# Mutating a minibinder against a RimJ/RimL family N-acetyltransferase

An isoleucine on a helix lay at the heart of this binding site, its hydrocarbon side chain offering a foothold beside a run of charged residues. It belonged to the target, a RimJ/RimL family protein N-acetyltransferase from Alphaproteobacteria.

Target sequence: MHRSAEIIVTPRLILRSLASADIQVLYDHVLSDAAVMAAALFGGPMSFSQSIRFIDRSFDNGSGKRGLGVLVERDTQQVVGFAGLLQCAALGKPDFELGFVLRRSAWGRGYATEIGRGQLHYGFHVLGLPRILALASPKNNASIAVLKKIGMDFHSNVLDAQRGDRLVYAARRPL

Starting minibinder, 78 residues: SELARLGRFMFRHGFSADIVLEVLVDNYKELPGPPSPELVEELREFIERMGKLYPQMSDEEWDREFDEEFERILRKYR

In silico complex, binder last:
């Protein structure tokens, strides 16, 4: 459980599998931060116990194939957030949605766009997915701007009983 | 179960028995309201025992024992 596998490598970022030391860092700087979590999962920060449960359910525990991973800045090796492809049934079919959440100190540096492109490439060309979704709050203009910038197109609105209105963006694997 | 998997996840990542118990109690959703003091105490004893056994058993044996006994305890209090 101490070994990490690199999933996606971009010019400045590495997405890798979870290591034990990352759990506290993700809690301290991401999952417990109200501003970071405002438009993600239910729009609010998590307690420590909620964070542990979320990490257990959602992260790839060494397979390196699917689920969330830890996002790391290559130059500093600092944990800057998490990202990944999660199973998604928002459109009534088995799909995958991409997600990314960055700690505050990593905002405004183009990292969301960079890992978003990396996830599309990985999902289409390594995992062979026919399409990839992304769900965003209508109020999260920064996330929506990233989705458009990485080439995703608006698909539809859905109502999530837990999270409320969500915009669904989609991209298809290039021919 | 999800709770059993969560407990095993925490042990594998090096959390102490005290913290494992706290997290499992916080995520207990089996009945209206919190778990009884009796259930909490039985879980405490179980979690402490499993922590001591962790380095002495194979992963497969430990996982099986954890799941079987954890679910038995929960059923006792339903």
């Amino acid at each position: 459980m101490h070994r990490s596998a690199e999933i996606i490598v971009t010019p400045r970022l590495i997405l890798r599998s979870l290591a034990s030391a990352d759990i506290q860092v993700l809690y301290d700087h991401v999952l417990s931060d109200a501003a970071v979590m405002a438009a993600a999962l239910f729009g609010g920060p998590m307690s420590f116990s909620q964070s542990i449960r979320f990490i257990d359910r959602s992260f790839d525990n060494g397979s390196g194939k699917r689920g969330l991973g830890v996002l790391v800045e290559r130059d500093t090796q600092q944990v800057v957030g998490f990202a990944g492809l999660l199973q998604c049934a928002a459109l009534g079919k088995p799909d995958f949605e991409l997600g990314f959440v960055l700690r505050r100190s990593a905002w405004g540096r183009g990292y969301a766009t960079e890992i978003g492109r990396g996830q599309l490439h990985y999902g289409f060309h390594v995992l062979g997915l026919p399409r990839i979704l992304a769900l965003a709050s209508p109020k999260n203009n920064a996330s929506i701007a990233v989705l458009k910038k990485i080439g995703m197109d608006f698909h539809s609105n859905v109502l999530d009983a837990q999270r409320g209105d969500r915009l669904v963006y989609a991209a298809r694997r290039p021919l | 179960s999800e709770l059993a998997r969560l407990g095993r996840f925490m042990f594998r990542h090096g959390f102490s028995a005290d913290i494992v118990l706290e997290v499992l109690v916080d995520n207990y959703k089996e009945l209206p309201g919190p778990p009884s003091p009796e259930l909490v105490e039985e879980l405490r004893e179980f979690i402490e025992r499993m922590g001591k056994l962790y380095p002495q058993m194979s992963d497969e044996e430990w996982d099986r024992e954890f799941d079987e006994e954890f679910e038995r305890i929960l059923r006792k209090y339903r």

That isoleucine, target Ile52, was initially covered by the binder's Leu6, Phe9 and Met10 from helix 1, Phe15 from the following loop, and Val23 from helix 2. Nearby, binder Glu2 and Arg5 formed salt bridges with target Arg53 and Asp56, respectively.

All structures and outcomes here came from computational prediction, with nothing measured at the bench. Each trial was built on and compared with the best design so far, called the baseline.

## Trial 1: Arg5Gln

Arg5Gln scored about level with the baseline and was not kept. In helix 1, the arginine had lain against target Asp56, pairing with its charge and hydrogen bonding to its backbone. Glutamine offered only a hydrogen bond to Asp56, and binder Val23 lost contact with target Ile52. A neutral polar partner apparently sufficed for the aspartate.

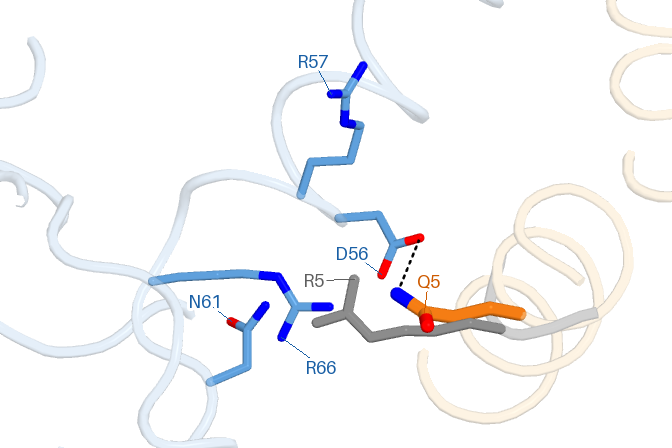
Arg5Gln near target Asp56, Arg57 and Asn61, with the old side chain gray, the new one orange and target residues blue. In every panel, a dashed line is a polar contact in that particular model; the text goes by what most predictions agree on, which may be fewer bonds.

## Trial 2: Glu2Pro

Glu2Pro left predicted binding essentially unchanged, so the baseline stayed. Proline, at the start of helix 1, gave up the salt bridge to target Arg53 and found no lasting partner. Exposed ion pairs compete with water, which may explain why this one was dispensable.

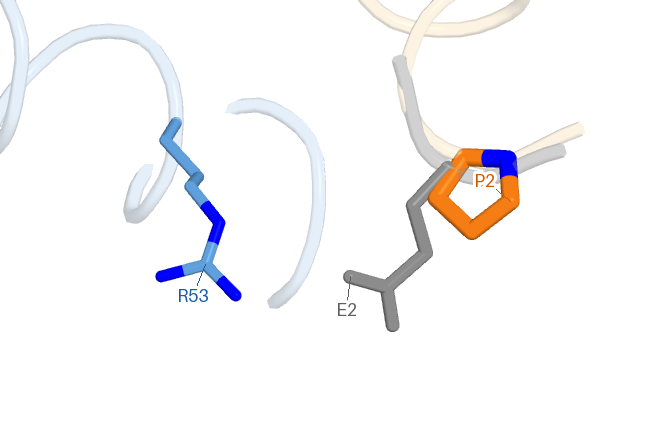
Glu2Pro beside target Arg53.

## Trial 3: Ile19Lys

Ile19Lys was predicted to stabilize the complex and entered the baseline. The isoleucine in helix 2 had only grazed target Phe48, whereas lysine settled against it. Lysine carries its charge at the end of a long, flexible hydrocarbon chain, which probably reached the aromatic ring more easily.

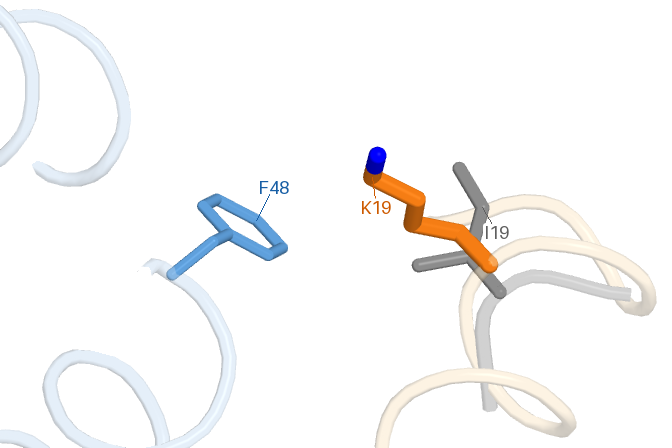
Ile19Lys beside target Phe48.

## Trial 4: Arg12Leu/Lys19Tyr/Val23Trp

Arg12Leu/Lys19Tyr/Val23Trp scored far below the baseline and was discarded. Binder Arg12 had just brushed target Ser20, Lys19 had rested on target Phe48, and Val23 had fitted against target Phe48, Ser49 and Ile52. The variant could not be placed reliably, leaving its contacts unknown. Tryptophan may have overfilled the valine's space, although the mutations were not tested separately.

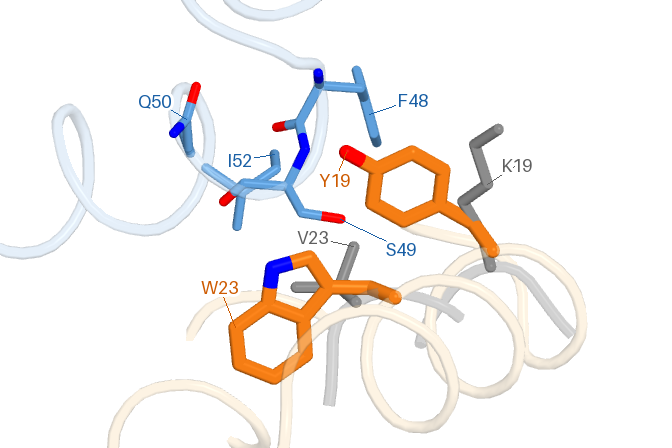
Val23Trp and Lys19Tyr laid onto the earlier design's pose, near target Phe48, Ser49 and Ile52.

## Trial 5: Glu2Trp/Leu6Glu/Val23Ser

Glu2Trp/Leu6Glu/Val23Ser made a poorer predicted binder and was dropped. Binder Glu2, by then paired with target Arg57, became a tryptophan that hardly reached Arg53. Leu6 had covered target Ile52 and Asp56; glutamate still met Ile52 but hydrogen bonded to Ser49. Serine at position 23 retained only target Phe48 among the valine's partners.

Elsewhere, binder Met10 gained contact with target Phe48, but Phe9 parted from target Leu18, and binder Arg5 and Asp26 lost hydrogen bonds. Replacing the nonpolar cover around Ile52 with polar groups was a plausible cause of the decline.

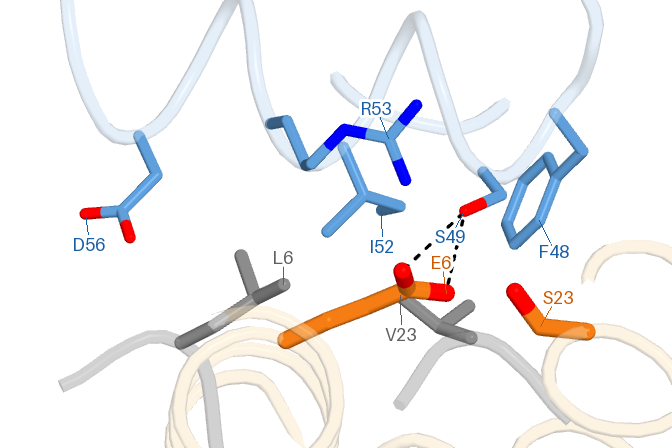
Leu6Glu and Val23Ser among target Phe48, Ser49, Ile52 and Asp56.

## Trial 6: Val23Lys/Asp26Ser

Val23Lys/Asp26Ser was predicted to destabilize the complex severely, and neither mutation was retained. Both helix 2 residues had touched target Ser49, Asp26 through a hydrogen bond, while Val23 also met target Phe48 and Ile52. No dependable binding arrangement emerged. Burying a charge among those nonpolar groups could have been costly, as could shortening the partner of Ser49.

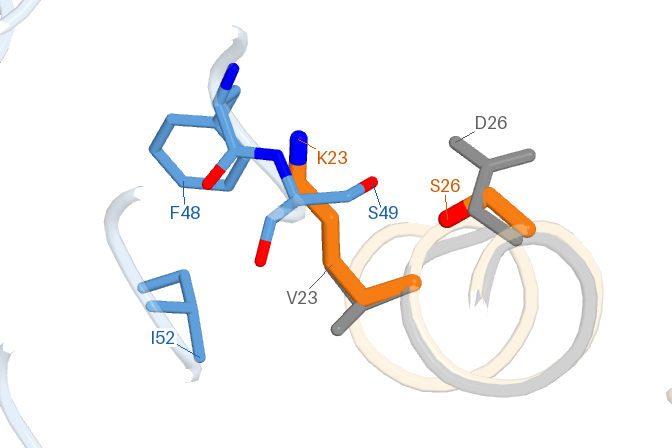
Val23Lys/Asp26Ser superimposed on the earlier design's pose, with target Phe48, Ser49 and Ile52.

## Trial 7: Leu21His

With Leu21His, the design scored above the baseline and replaced it. Neither side chain at this helix 2 position consistently touched the target. However, binder Leu6 and Asn27 gained contact with target Arg53, and Asn27 hydrogen bonded to the backbone of target Ser49. The benefit was presumably indirect, perhaps a small adjustment in how the helices sat.

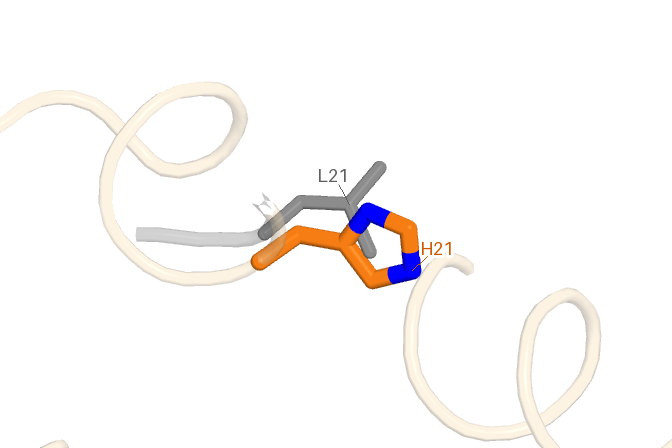
Leu21His, with no target residue close enough to draw.

## Trial 8: Phe9Met/Glu30Asp

Phe9Met/Glu30Asp gave a much poorer predicted binder and was set aside. The ring of binder Phe9 had spanned target Leu18, Ile23, Ile52 and Asp56, while Glu30 in helix 2 had no regular partner on the target. The variant's placement was uncertain. Exchanging a broad, rigid ring for a flexible chain seemed the likelier cause, though it was not isolated.

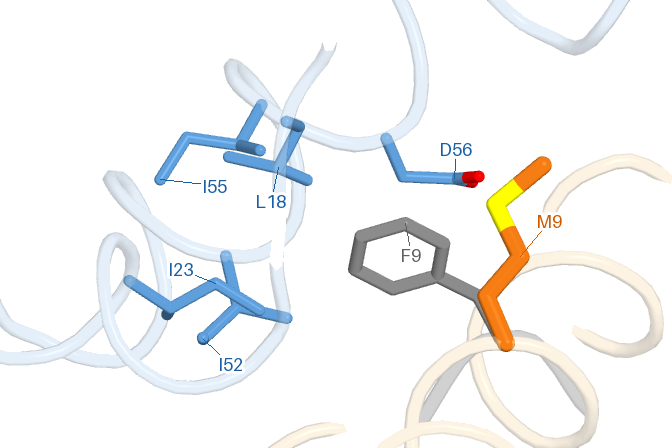
Phe9Met laid onto the earlier design's pose, among target Leu18, Ile23, Ile52 and Asp56.

## Trial 9: Arg5Glu

Arg5Glu scored below the baseline, so arginine remained. The salt bridge and backbone hydrogen bond to target Asp56 gave way to neighboring negative charges, although binder Glu2 gained a salt bridge with target Arg57. Since neutral glutamine had been tolerated here, repulsion explained the result better than the missing salt bridge alone.

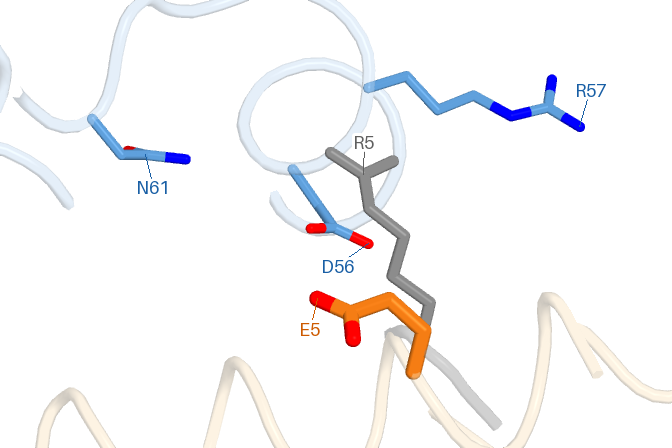
Arg5Glu near target Asp56, Arg57 and Asn61.

## Trial 10: Asp18Glu/Asn27Val/Glu30Asp

Asp18Glu/Asn27Val/Glu30Asp produced a better predicted binder, and all three helix 2 mutations were carried forward. Binder positions 18 and 30 had no persistent target contact before or after. Asn27 had hydrogen bonded to target Ser49 and leaned on Arg53; valine only skimmed them.

Meanwhile, binder Glu2 gained a salt bridge to target Arg57 and Arg5 packed against target Asp56, while Leu6 and Val23 lost touch with target Arg53 and Ile52, respectively. These mixed changes did not clearly explain the gain. The tolerance of Glu30Asp here did strengthen the suspicion against Phe9Met in trial 8.

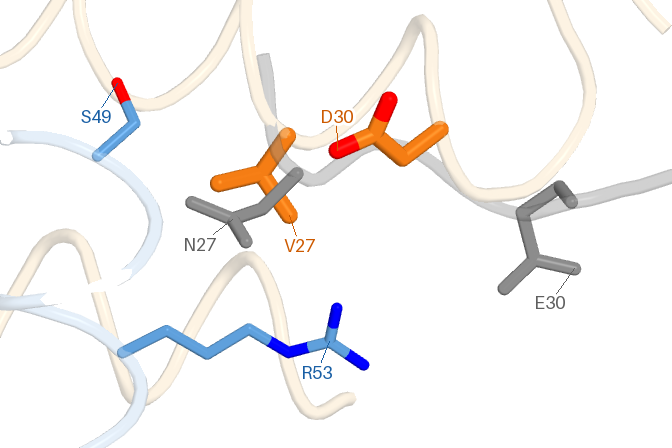
Asn27Val and Glu30Asp with target Ser49 and Arg53.

## Trial 11: Arg72Glu

Arg72Glu made no appreciable difference to predicted binding and was not adopted. This helix 4 position lay off the interface with either side chain, which probably explained why reversing its charge mattered so little.

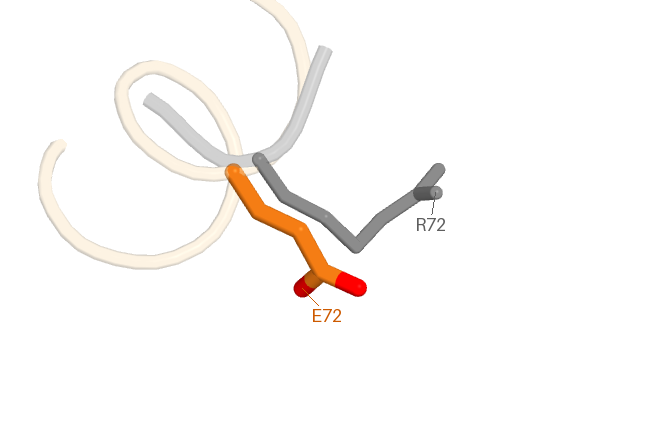
Arg72Glu, with no target residue within drawing range.

## Trial 12: Glu2Asp/Leu6Gln/Met10Gln

The Glu2Asp/Leu6Gln/Met10Gln variant scored far below the baseline and went no further. In helix 1, Glu2 had paired with target Arg53 and Arg57, Leu6 had contacted target Ile52 and Asp56, and Met10 had also rested on Ile52. The prediction yielded no trustworthy complex. Because position 2 had earlier accepted proline, the polar glutamines facing Ile52 were the stronger suspects.

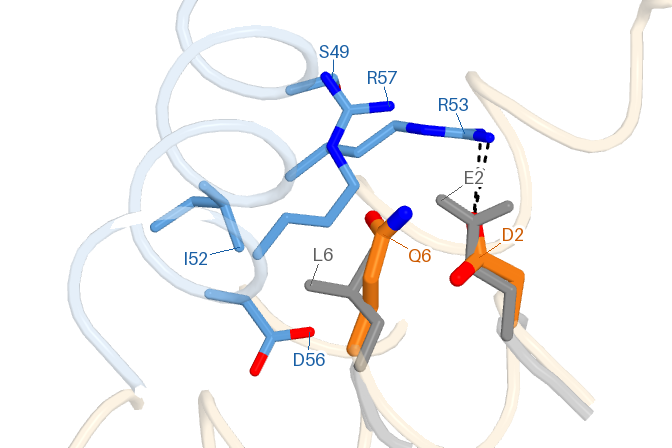
Leu6Gln and Glu2Asp near target Ile52, Arg53, Asp56 and Arg57.

## Trial 13: Met10Phe

Met10Phe was predicted to destabilize the complex greatly, and methionine stayed. It had lain against target Ile52, but with phenylalanine the binder found no convincing position. Both residues are hydrophobic, so shape was the likely problem: a rigid ring may not have fitted where a slender chain could bend.

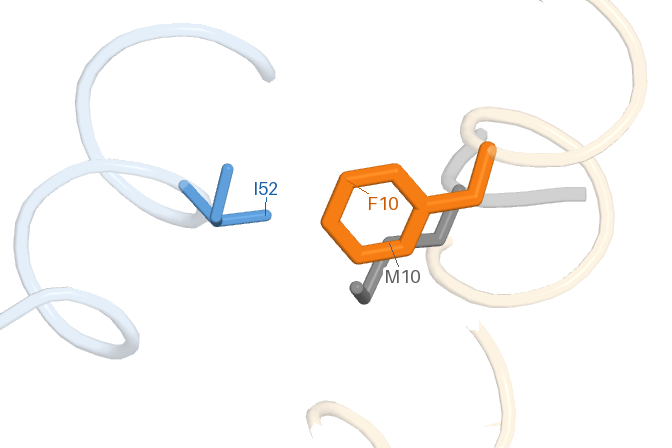
Met10Phe beside target Ile52.

## Trial 14: Pro32Tyr/Glu45Pro

Pro32Tyr/Glu45Pro scored above the baseline, and both mutations were kept. Neither position 32 in helix 2 nor position 45 in helix 3 engaged the target steadily, before or after, yet binder Val23 regained contact with target Ile52. Proline constrains the backbone, so removing one and adding another might have adjusted the fold, but the contacts did not establish a cause.

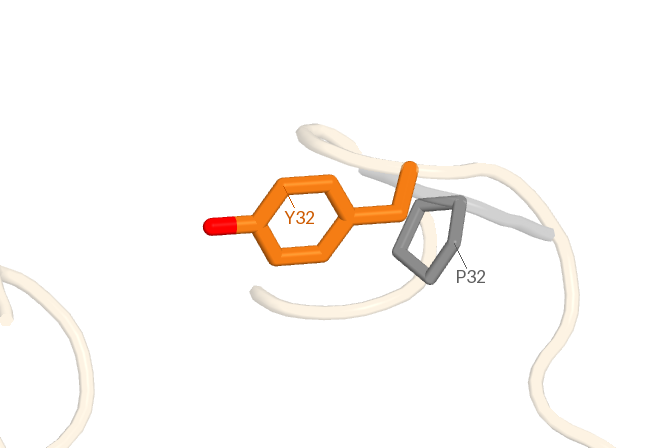
Pro32Tyr, with no target residue near enough to show.

## Trial 15: Arg5Trp/Phe9Ile/Met10Leu

Arg5Trp/Phe9Ile/Met10Leu was a far poorer predicted binder, and the baseline stood. Tryptophan lay against target Arg53 and Asp56 in place of the salt bridge to Asp56. Isoleucine at position 9 kept target Ile52 and Asp56 but no longer reached Leu18 or Ile23, while leucine at position 10 still met Ile52.

The binder also shifted, separating its Leu6, Phe15 and Val23 from target Asp56, Ile52 and Ser49, respectively. The shorter reach at position 9 again suggested a need for the ring, though any of the mutations could have contributed.

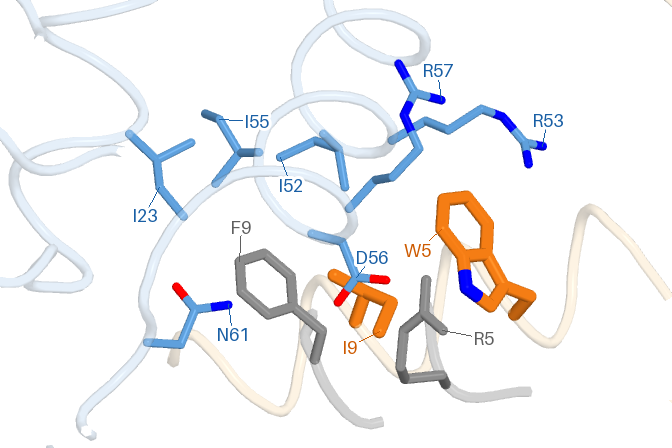
Phe9Ile and Arg5Trp among target Ile23, Ile52, Arg53 and Asp56.

## The final design and what the target favored

The best design came from trial 14 and carried Asp18Glu/Ile19Lys/Leu21His/Asn27Val/Glu30Asp/Pro32Tyr/Glu45Pro. It scored far above the start, with a confidently predicted interface.

Final sequence: SELARLGRFMFRHGFSAEKVHEVLVDVYKDLYGPPSPELVEELRPFIERMGKLYPQMSDEEWDREFDEEFERILRKYR

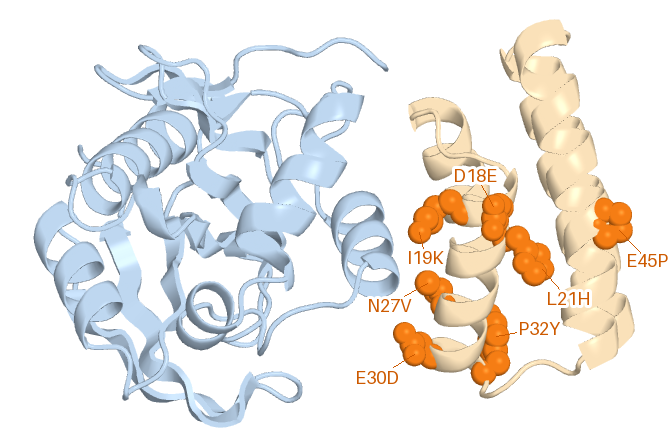
The whole final complex, with the target pale blue, the binder pale orange and side chains that differ from the start as orange spheres.

The predictions favored a closely fitted nonpolar cover over target Ile52, made by binder Leu6, Phe9, Met10, Phe15 and Val23. Position 9 appeared to need an aromatic ring reaching target Leu18 and Ile23, position 10 a flexible hydrophobic chain, and position 23 a compact one.

Around this core, the favored design set the long chain of Lys19 against target Phe48 and Val27 against target Arg53. Binder His13 and Asp26 hydrogen bonded to target Ser20 and Ser49, respectively. Opposite target Asp56, position 5 accepted a positive or neutral hydrogen bond donor, while the salt bridge at position 2 seemed optional. Some predicted gains also came from outside the contact surface.

The predictions argued against a negative charge at binder position 5 and a bulky ring at position 10. Less directly, through combined mutations, they disfavored losing the Phe9 ring, crowding position 23, and placing polar or charged side chains over target Ile52.